# Nanobody mutations at a helix and strand of a GNAT family protein

A phenylalanine on a helix, surrounded by leucines, marks the binding site on this GNAT family protein from Paenibacillaceae. Beside it runs a strand bearing two glutamates. The binder is a nanobody, numbered sequentially along its chain. All structures, and every verdict on whether binding rises, falls or holds, are computed rather than measured.

Target: MLGQGYGREALSLLQKFAFETLNLNRLELEVYDFNERGRRCYASCGFKEEGRLRQKMFKNGKYCDVIVMSVLAEEYRANQK

Starting nanobody: QVQLQESGGGSVQAGGSLKLSCAASGRTFSIYLMGWFRQAPGQDREFVATIDRDGKTYYADSVKGRFTISRDNAKNTGYLQMNSLKPEDTAVYYCAALTSGGDGGNYLRLYWGQGTQVTVSS

This is the structural model for those sequences.
């Protein structure tokens, strides 16, 4: 089970606040390229990869990329049906 | 960009109290929503409480009446007052924030803190 660390229910609640309570158009986040569990969790919650920031962070003795992911309000609403 | 730093975690006996803080820092941002989530070993991260810019609060049923979320907009800091603590409240508590990009765009960014341990002994 890969729910540890991010929580799919937690991400769903945050999206609900963003799109239903705050009425925003877009929600985005950044995740390290090596964090495969996090990237898959965000993807399973409807976030799509939009870009890669090359060597933006230095972690564990090496440079890593940062992945930008996002979800749009229309995508959120479509997934609620 | 924006960093969230939790503090105030620790060990207490059942029935005790703790107050968690989450300080947001970084360049040019506004915080639209601050929240607390928690994760016990072997479980998914679960919702605890959120507070929006206008001070409207939401709580999980399991903490309602015992926990109080608040925020100080001038300090970009959120707080979670936890009273009547139970062993079931033992978890790593994570701060989350939905923040502006500071560029006038119609979007928010989600940030997570690193977490602070809360341990409640019977």
């Amino acid at each position: 089970m890969l729910g540890q660390g991010y929580g799919r229910e937690a991400l769903s609640l945050l999206q609900k606040f963003a799109f239903e309570t705050l009425n925003l158009n877009r929600l985005e986040l950044e995740v390290y390229d090596f964090n495969e569990r996090g990237r898959r969790c965000y993807a399973s919650c409807g976030f799509k990869e939009e870009g890669r920031l090359r060597q933006k962070m230095f972690k564990n003795g090496k440079y890593c990329d940062v992945i930008v992911m996002s979800v749009l309000a229309e995508e959120y609403r479509a997934n609620q049906k | 960009q924006v960093q969230l730093q939790e503090s105030g975690g620790g060990s207490v006996q059942a029935g005790g109290s703790l107050k968690l803080s989450c300080a947001a820092s970084g360049r040019t941002f506004s915080i639209y929503l601050m929240g607390w989530f928690r994760q016990a070993p072997g479980q998914d991260r679960e919702f605890v409480a959120t507070i929006d810019r206008d001070g409207k609060t939401y709580y999980a049923d399991s903490v309602k009446g015992r926990f109080t979320i608040s925020r100080d907009n001038a300090k970009n800091t959120g707080y979670l007052q936890m009273n009547s603590l139970k062993p079931e409240d033992t978890a790593v508590y994570y701060c989350a924030a939905l923040t502006s990009g500071g560029d006038g765009g119609n979007y928010l960014r989600l940030y997570w803190g690193q977490g602070t341990q809360v341990t409640v002994s019977s």

Initially, binder CDR3 residues L108 and L110 form backbone hydrogen bonds with the target strand at R26 and E28. In CDR1, binder Y32 meets target L22 and binder L33 meets target F17. Mutations always refer to the binder and are applied to the working design, the best so far.

## 1. Y58->H/N106->R/L108->F

With Y58->H/N106->R/L108->F in place, the target is predicted to be engaged far worse than by the starting design. Binder F108 still touches target L24 but loses the backbone hydrogen bond to R26. Nearby, binder R106 gives up asparagine's faint contact with target N25 and R26, while CDR2 position 58 still grazes target F17. Looser pairing with the strand may explain the loss.

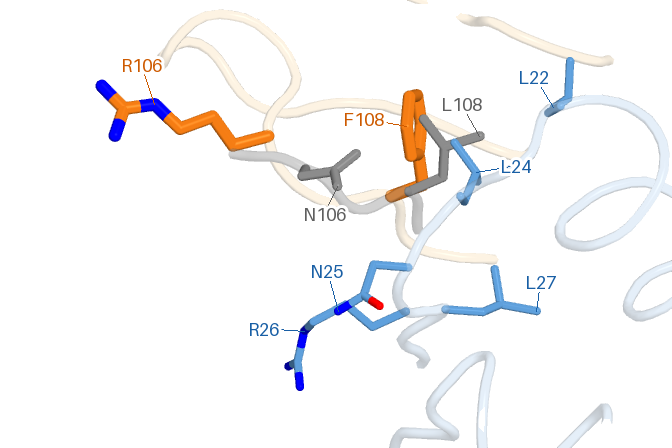
L108->F and N106->R near target L24, N25 and R26, with old side chains gray, new ones orange and target residues blue. Here and below, any dashes link polar atoms that lie close in one sampled model; the discussion ignores those that don't recur across predictions.

## 2. Y58->L/L98->V/N106->G

The Y58->L/L98->V/N106->G mutant should bind far less avidly than the working design. No reliable complex emerges. All three original residues touch the target only lightly, with CDR3 residue L98 near target L14, A18 and L27. Valine may reach this hydrophobic surface poorly, and glycine may loosen the loop, but neither effect is isolated.

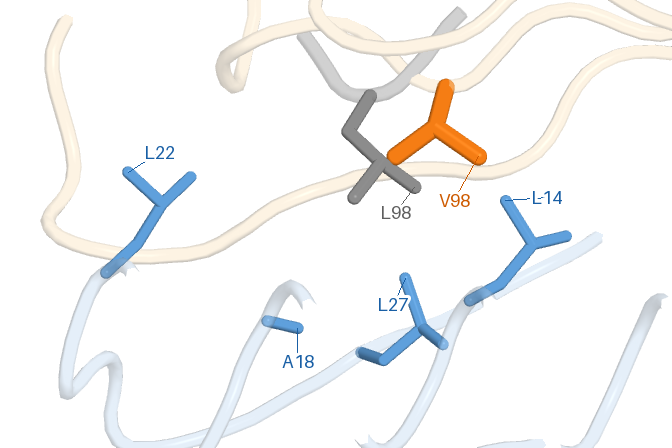
L98->V beside target L14, A18, L22 and L27.

## 3. Y32->H/L108->F

Here Y32->H/L108->F is examined. Predicted binding is essentially unaffected, and the working design stays. Binder H32 loses tyrosine's contact with target L22, while binder F108 reaches L22 and keeps its backbone bonds to R26 and E28. Phenylalanine can therefore fit here, suggesting that it does not explain trial 1 by itself.

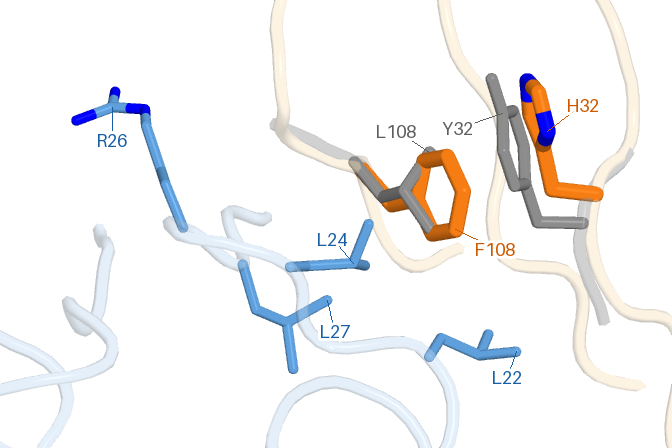
L108->F and Y32->H near target L22, L24 and R26.

## 4. G102->R/N106->S

With G102->R/N106->S in place, modelled engagement is worse than with the working design. CDR3 position 102 has no lasting target contact as glycine or arginine, and binder S106 actually gains a backbone hydrogen bond to target N25. The contacts do not explain the decline.

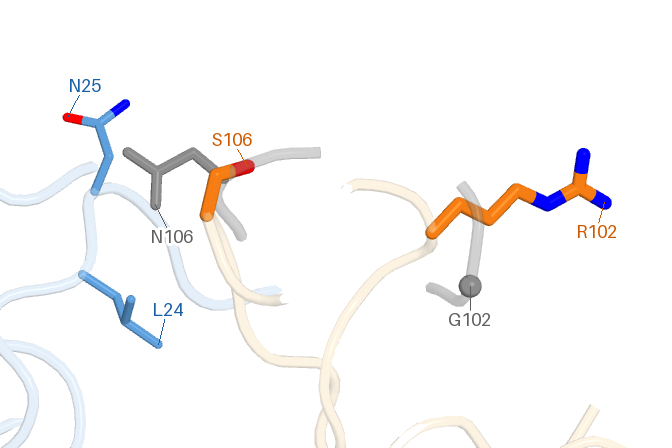
N106->S and G102->R, shown with target L24 and N25.

## 5. Y58->F/N106->S/L108->R

The Y58->F/N106->S/L108->R mutant is expected to bind far less avidly than the working design. Its placement on the target is uncertain. Arginine puts a charge where binder L108 rests against target L24, a plausible penalty, though the changes at the lightly contacting positions 58 and 106 may contribute.

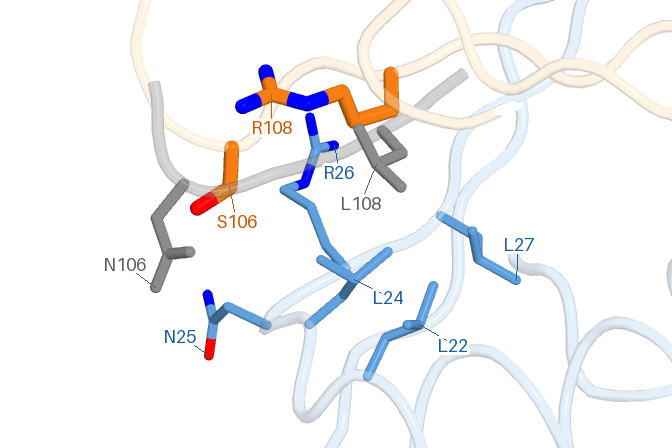
L108->R and N106->S near target L22, L24, N25 and R26.

## 6. D54->N/R109->K

Here D54->N/R109->K is examined. Computed binding is enhanced, and this becomes the working design. Binder K109 keeps arginine's salt bridges to target E28 and E30 and adds close contact with E30, while binder L98 now meets target F17. Lysine may fit the acidic pair more snugly. CDR2 position 54 stays clear of the target, although an indirect effect is possible.

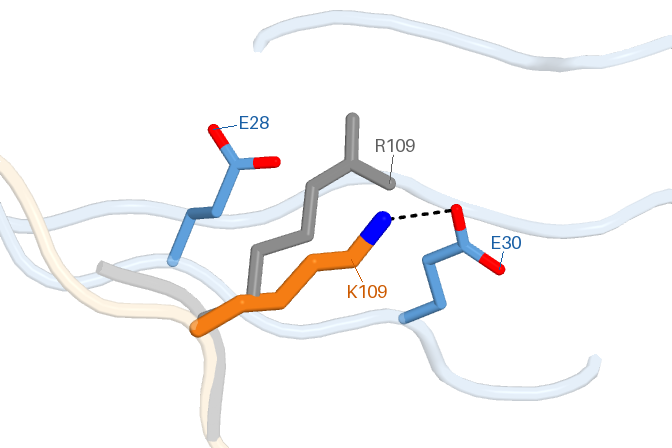
R109->K beside target E28 and E30.

## 7. Y32->K/G105->S/K109->R

With Y32->K/G105->S/K109->R in place, the target is predicted to be engaged worse than by the working design. Binder R109 retains the salt bridges but loses the close fit against target E30, consistent with trial 6. Binder K32 still meets target L22, and S105 brushes target L24. Binder N106 trades its L24 contact for a backbone bond to target R26, and binder L108 reaches L22, so the contact changes are mixed.

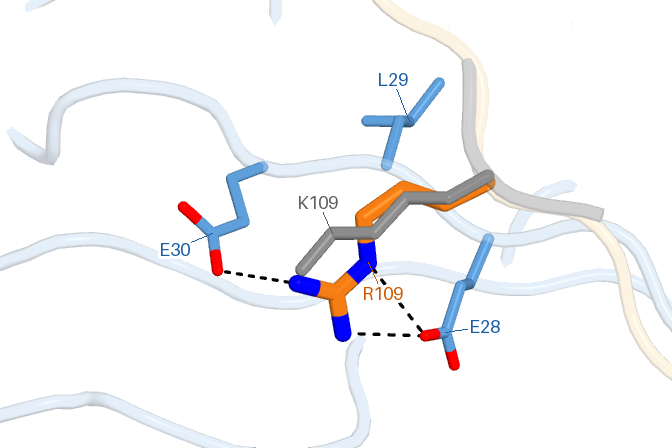
K109->R beside target E28, L29 and E30.

## 8. Y32->D/D103->P/G105->S

The Y32->D/D103->P/G105->S mutant should bind more avidly than the working design, and replaces it. Binder D32 keeps the contact with target L22, while P103 and S105 make no persistent target contact. Binder N106 gains a backbone bond to target R26, although binder K109 loses its salt bridge to E28. Proline may stiffen CDR3 into a shape suited to the strand, but the three mutations cannot be separated.

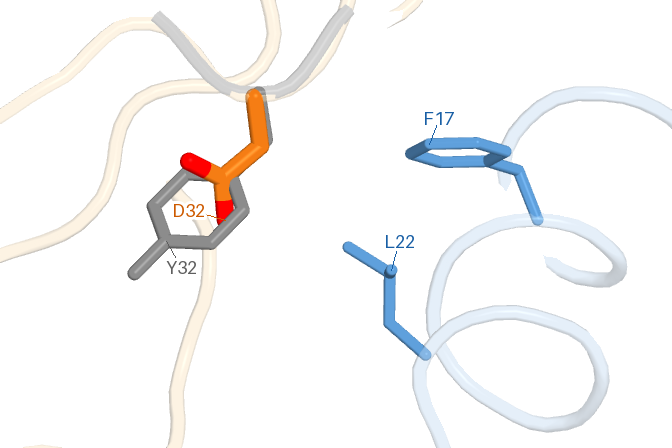
Y32->D near target F17 and L22.

## 9. L33->T/Y107->W/L108->F

Here L33->T/Y107->W/L108->F is examined. Predicted binding is sharply diminished, with no dependable binding mode. In the working design, binder L33 contacts target F17, binder Y107 lies across target R26 and E28, and binder L108 nestles among target F17, A18, L22 and L24. Threonine offers less hydrophobic surface, and the larger aromatics may crowd the site. Phenylalanine's tolerance in trial 3 may not extend to this background.

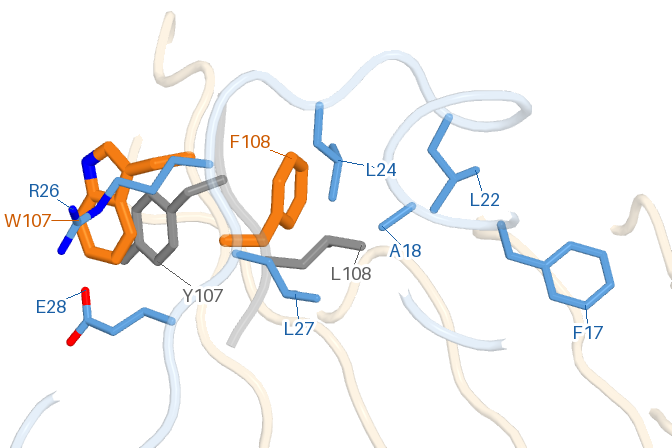
L108->F and Y107->W near target F17, L22, L24, R26 and E28.

## 10. D32->N/L98->M/L108->F

With D32->N/L98->M/L108->F in place, modelled engagement is far worse than with the working design. The complex cannot be placed with confidence. Binder L98, against target L14 and F17, shares that aromatic ring with binder L108, so reshaping both may spoil their joint fit. Asparagine also removes the charge at binder position 32, beside target L22.

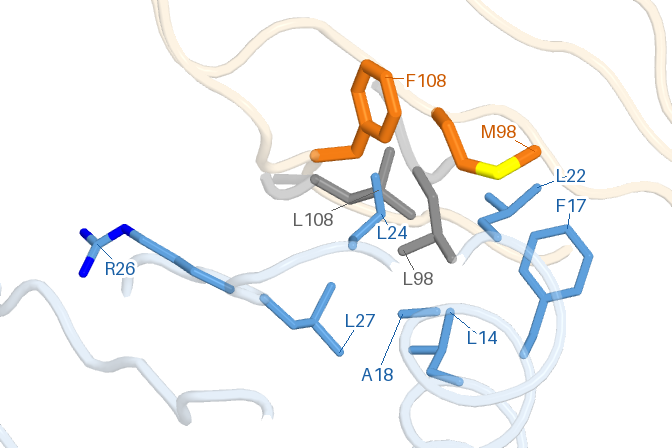
L108->F and L98->M near target L14, F17, A18 and L22.

## 11. N106->D/L108->I/L110->Y

The N106->D/L108->I/L110->Y mutant should bind far less avidly than the working design. No trustworthy arrangement is found. All three positions normally hydrogen-bond through their backbones to target N25, R26 or E28. Tyrosine may be too bulky where binder L110 meets target L14 and L29, and isoleucine branches closer to the backbone than leucine does. Either could disturb the pairing.

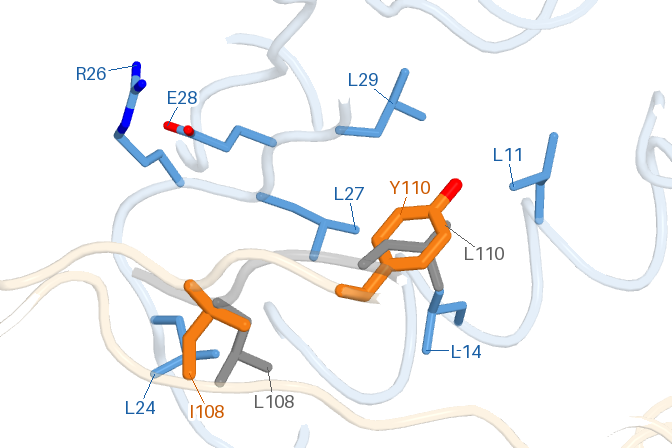
L108->I and L110->Y near target L14, L24, E28 and L29.

## 12. L98->V/L110->D

Here L98->V/L110->D is examined. Computed binding is greatly diminished, and the binder has no well-defined position. Both original leucines contact target L14. Aspartate would bring a charge against target L14 and L29, which is probably costly, while valine shortens the reach toward target F17.

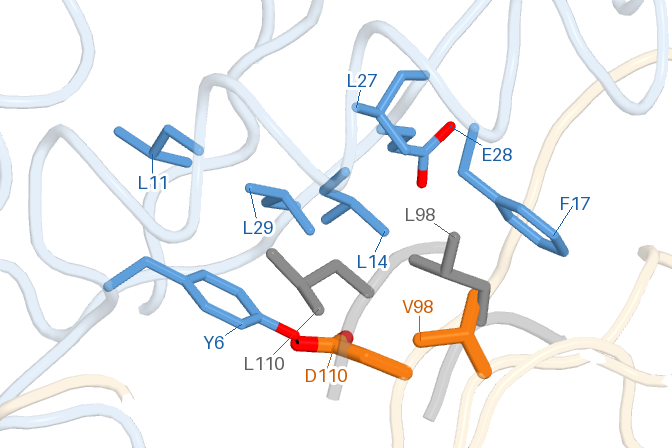
L110->D and L98->V near target L14, F17 and L29.

## 13. D52->T/N106->Q/K109->E

With D52->T/N106->Q/K109->E in place, the target is predicted to be engaged worse than by the working design. Binder E109 loses the salt bridge to target E30 and sits close to target E28, making repulsion a likely cause. Binder Q106 keeps its backbone bonds but fits less closely against target N25. In CDR2, T52 leaves target F17 and skims T21. Binder T50 and Y58 move onto F17, while binder L98 shifts from it to target A18.

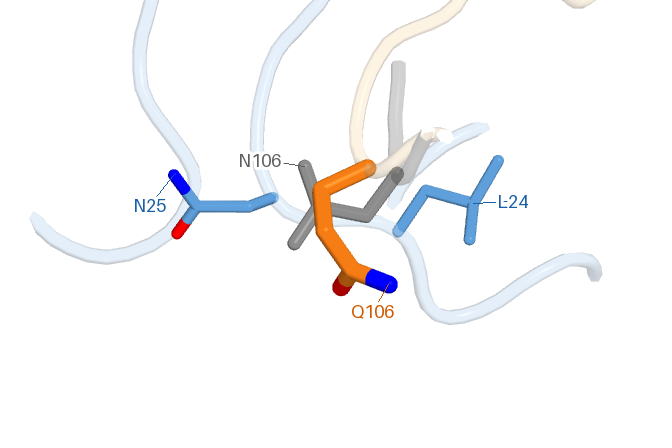
N106->Q beside target L24 and N25.

## 14. D32->E/N106->D/K109->H

The D32->E/N106->D/K109->H mutant is expected to bind more avidly than the working design, and is carried forward. The longer binder E32 reaches target F17 as well as L22. Binder D106 keeps its backbone bonds and adds contact with target L24. Binder H109 gives up the E30 salt bridge, but hydrogen-bonds to target E28 and lies along E28, L29 and E30. Broader contact may account for the gain, and a salt bridge here appears dispensable.

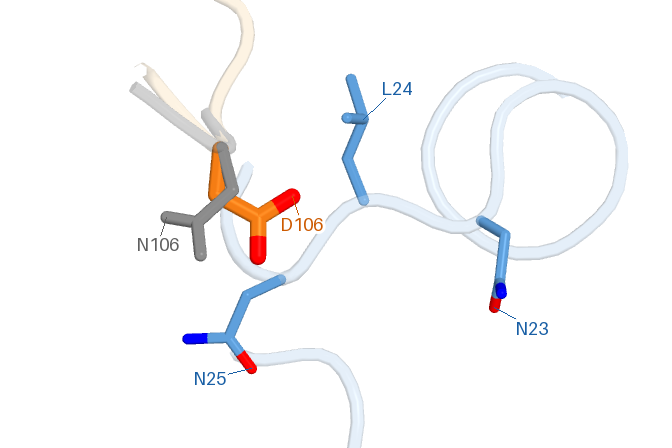
N106->D beside target N23, L24 and N25.

## 15. E32->Y/L33->D/H109->R

Here E32->Y/L33->D/H109->R is examined. Predicted binding is severely diminished, leaving no credible model of the complex. Binder Y32 and R109 both occur in the starting design, so suspicion falls mainly on D33, which replaces a hydrophobic partner of target F17 with a charge. Losing histidine's fit along target E28 to E30 may add to the cost.

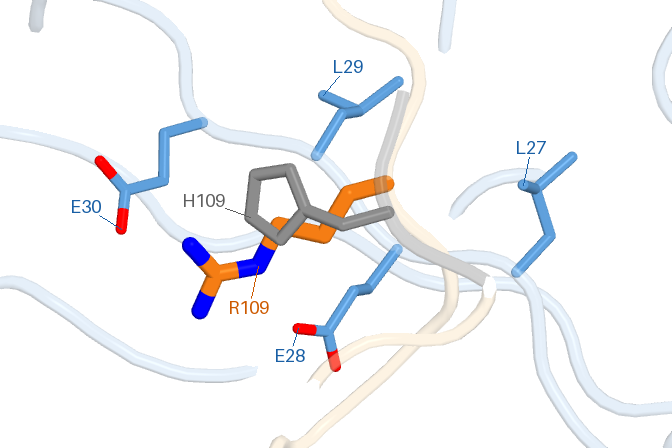
H109->R near target E28, L29 and E30, with the variant laid onto the earlier design's pose.

## 16. E32->D/L33->H

With E32->D/L33->H in place, modelled engagement is far worse than with the working design. Again the binder's position is unresolved. Both original residues contact target F17. Binder D32 is accommodated in trial 8, so the likelier cause is polar histidine replacing leucine against the ring.

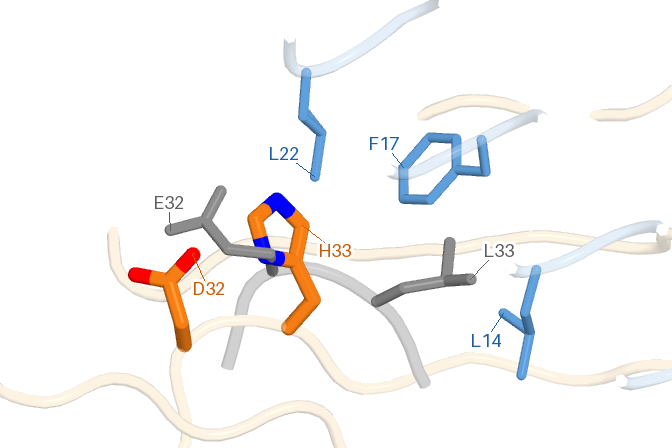
L33->H and E32->D near target L14, F17 and L22.

## The resulting design and what the target favors

The best design overall comes from trial 14. It carries Y32->E/D54->N/D103->P/G105->S/N106->D/R109->H, has a confidently modelled interface, and is predicted to bind far better than the start.

Final nanobody: QVQLQESGGGSVQAGGSLKLSCAASGRTFSIELMGWFRQAPGQDREFVATIDRNGKTYYADSVKGRFTISRDNAKNTGYLQMNSLKPEDTAVYYCAALTSGGPGSDYLHLYWGQGTQVTVSS

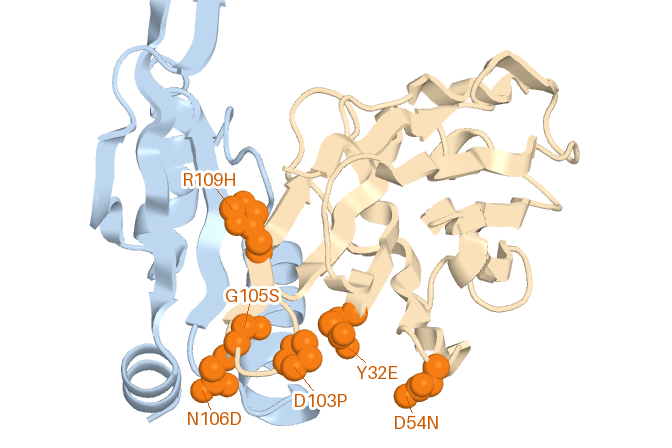
The whole final complex, with the target pale blue, the binder pale orange and side chains that differ from the start as orange spheres.

The predictions favor a CDR3 that pairs its backbone with target N25, R26 and E28 through binder positions 106, 108 and 110. They also favor leucines at binder 33, 98, 108 and 110, covering the hydrophobic surface of target L14, F17, A18, L22, L24 and L29. Binder Y107 lies over the strand, and framework residues F37, F47 and W112, never varied here, extend the cover along the helix.

The polar positions allow more variation. The best combination has glutamate at binder 32, reaching target F17 and L22, aspartate at 106, and histidine at 109 against the target's glutamates, where lysine also serves well.

The predictions argue against an acid at binder 109, polar or charged replacements for the four leucines, and probably extra bulk at 110. Because every trial combines mutations, these preferences for individual positions remain inferences.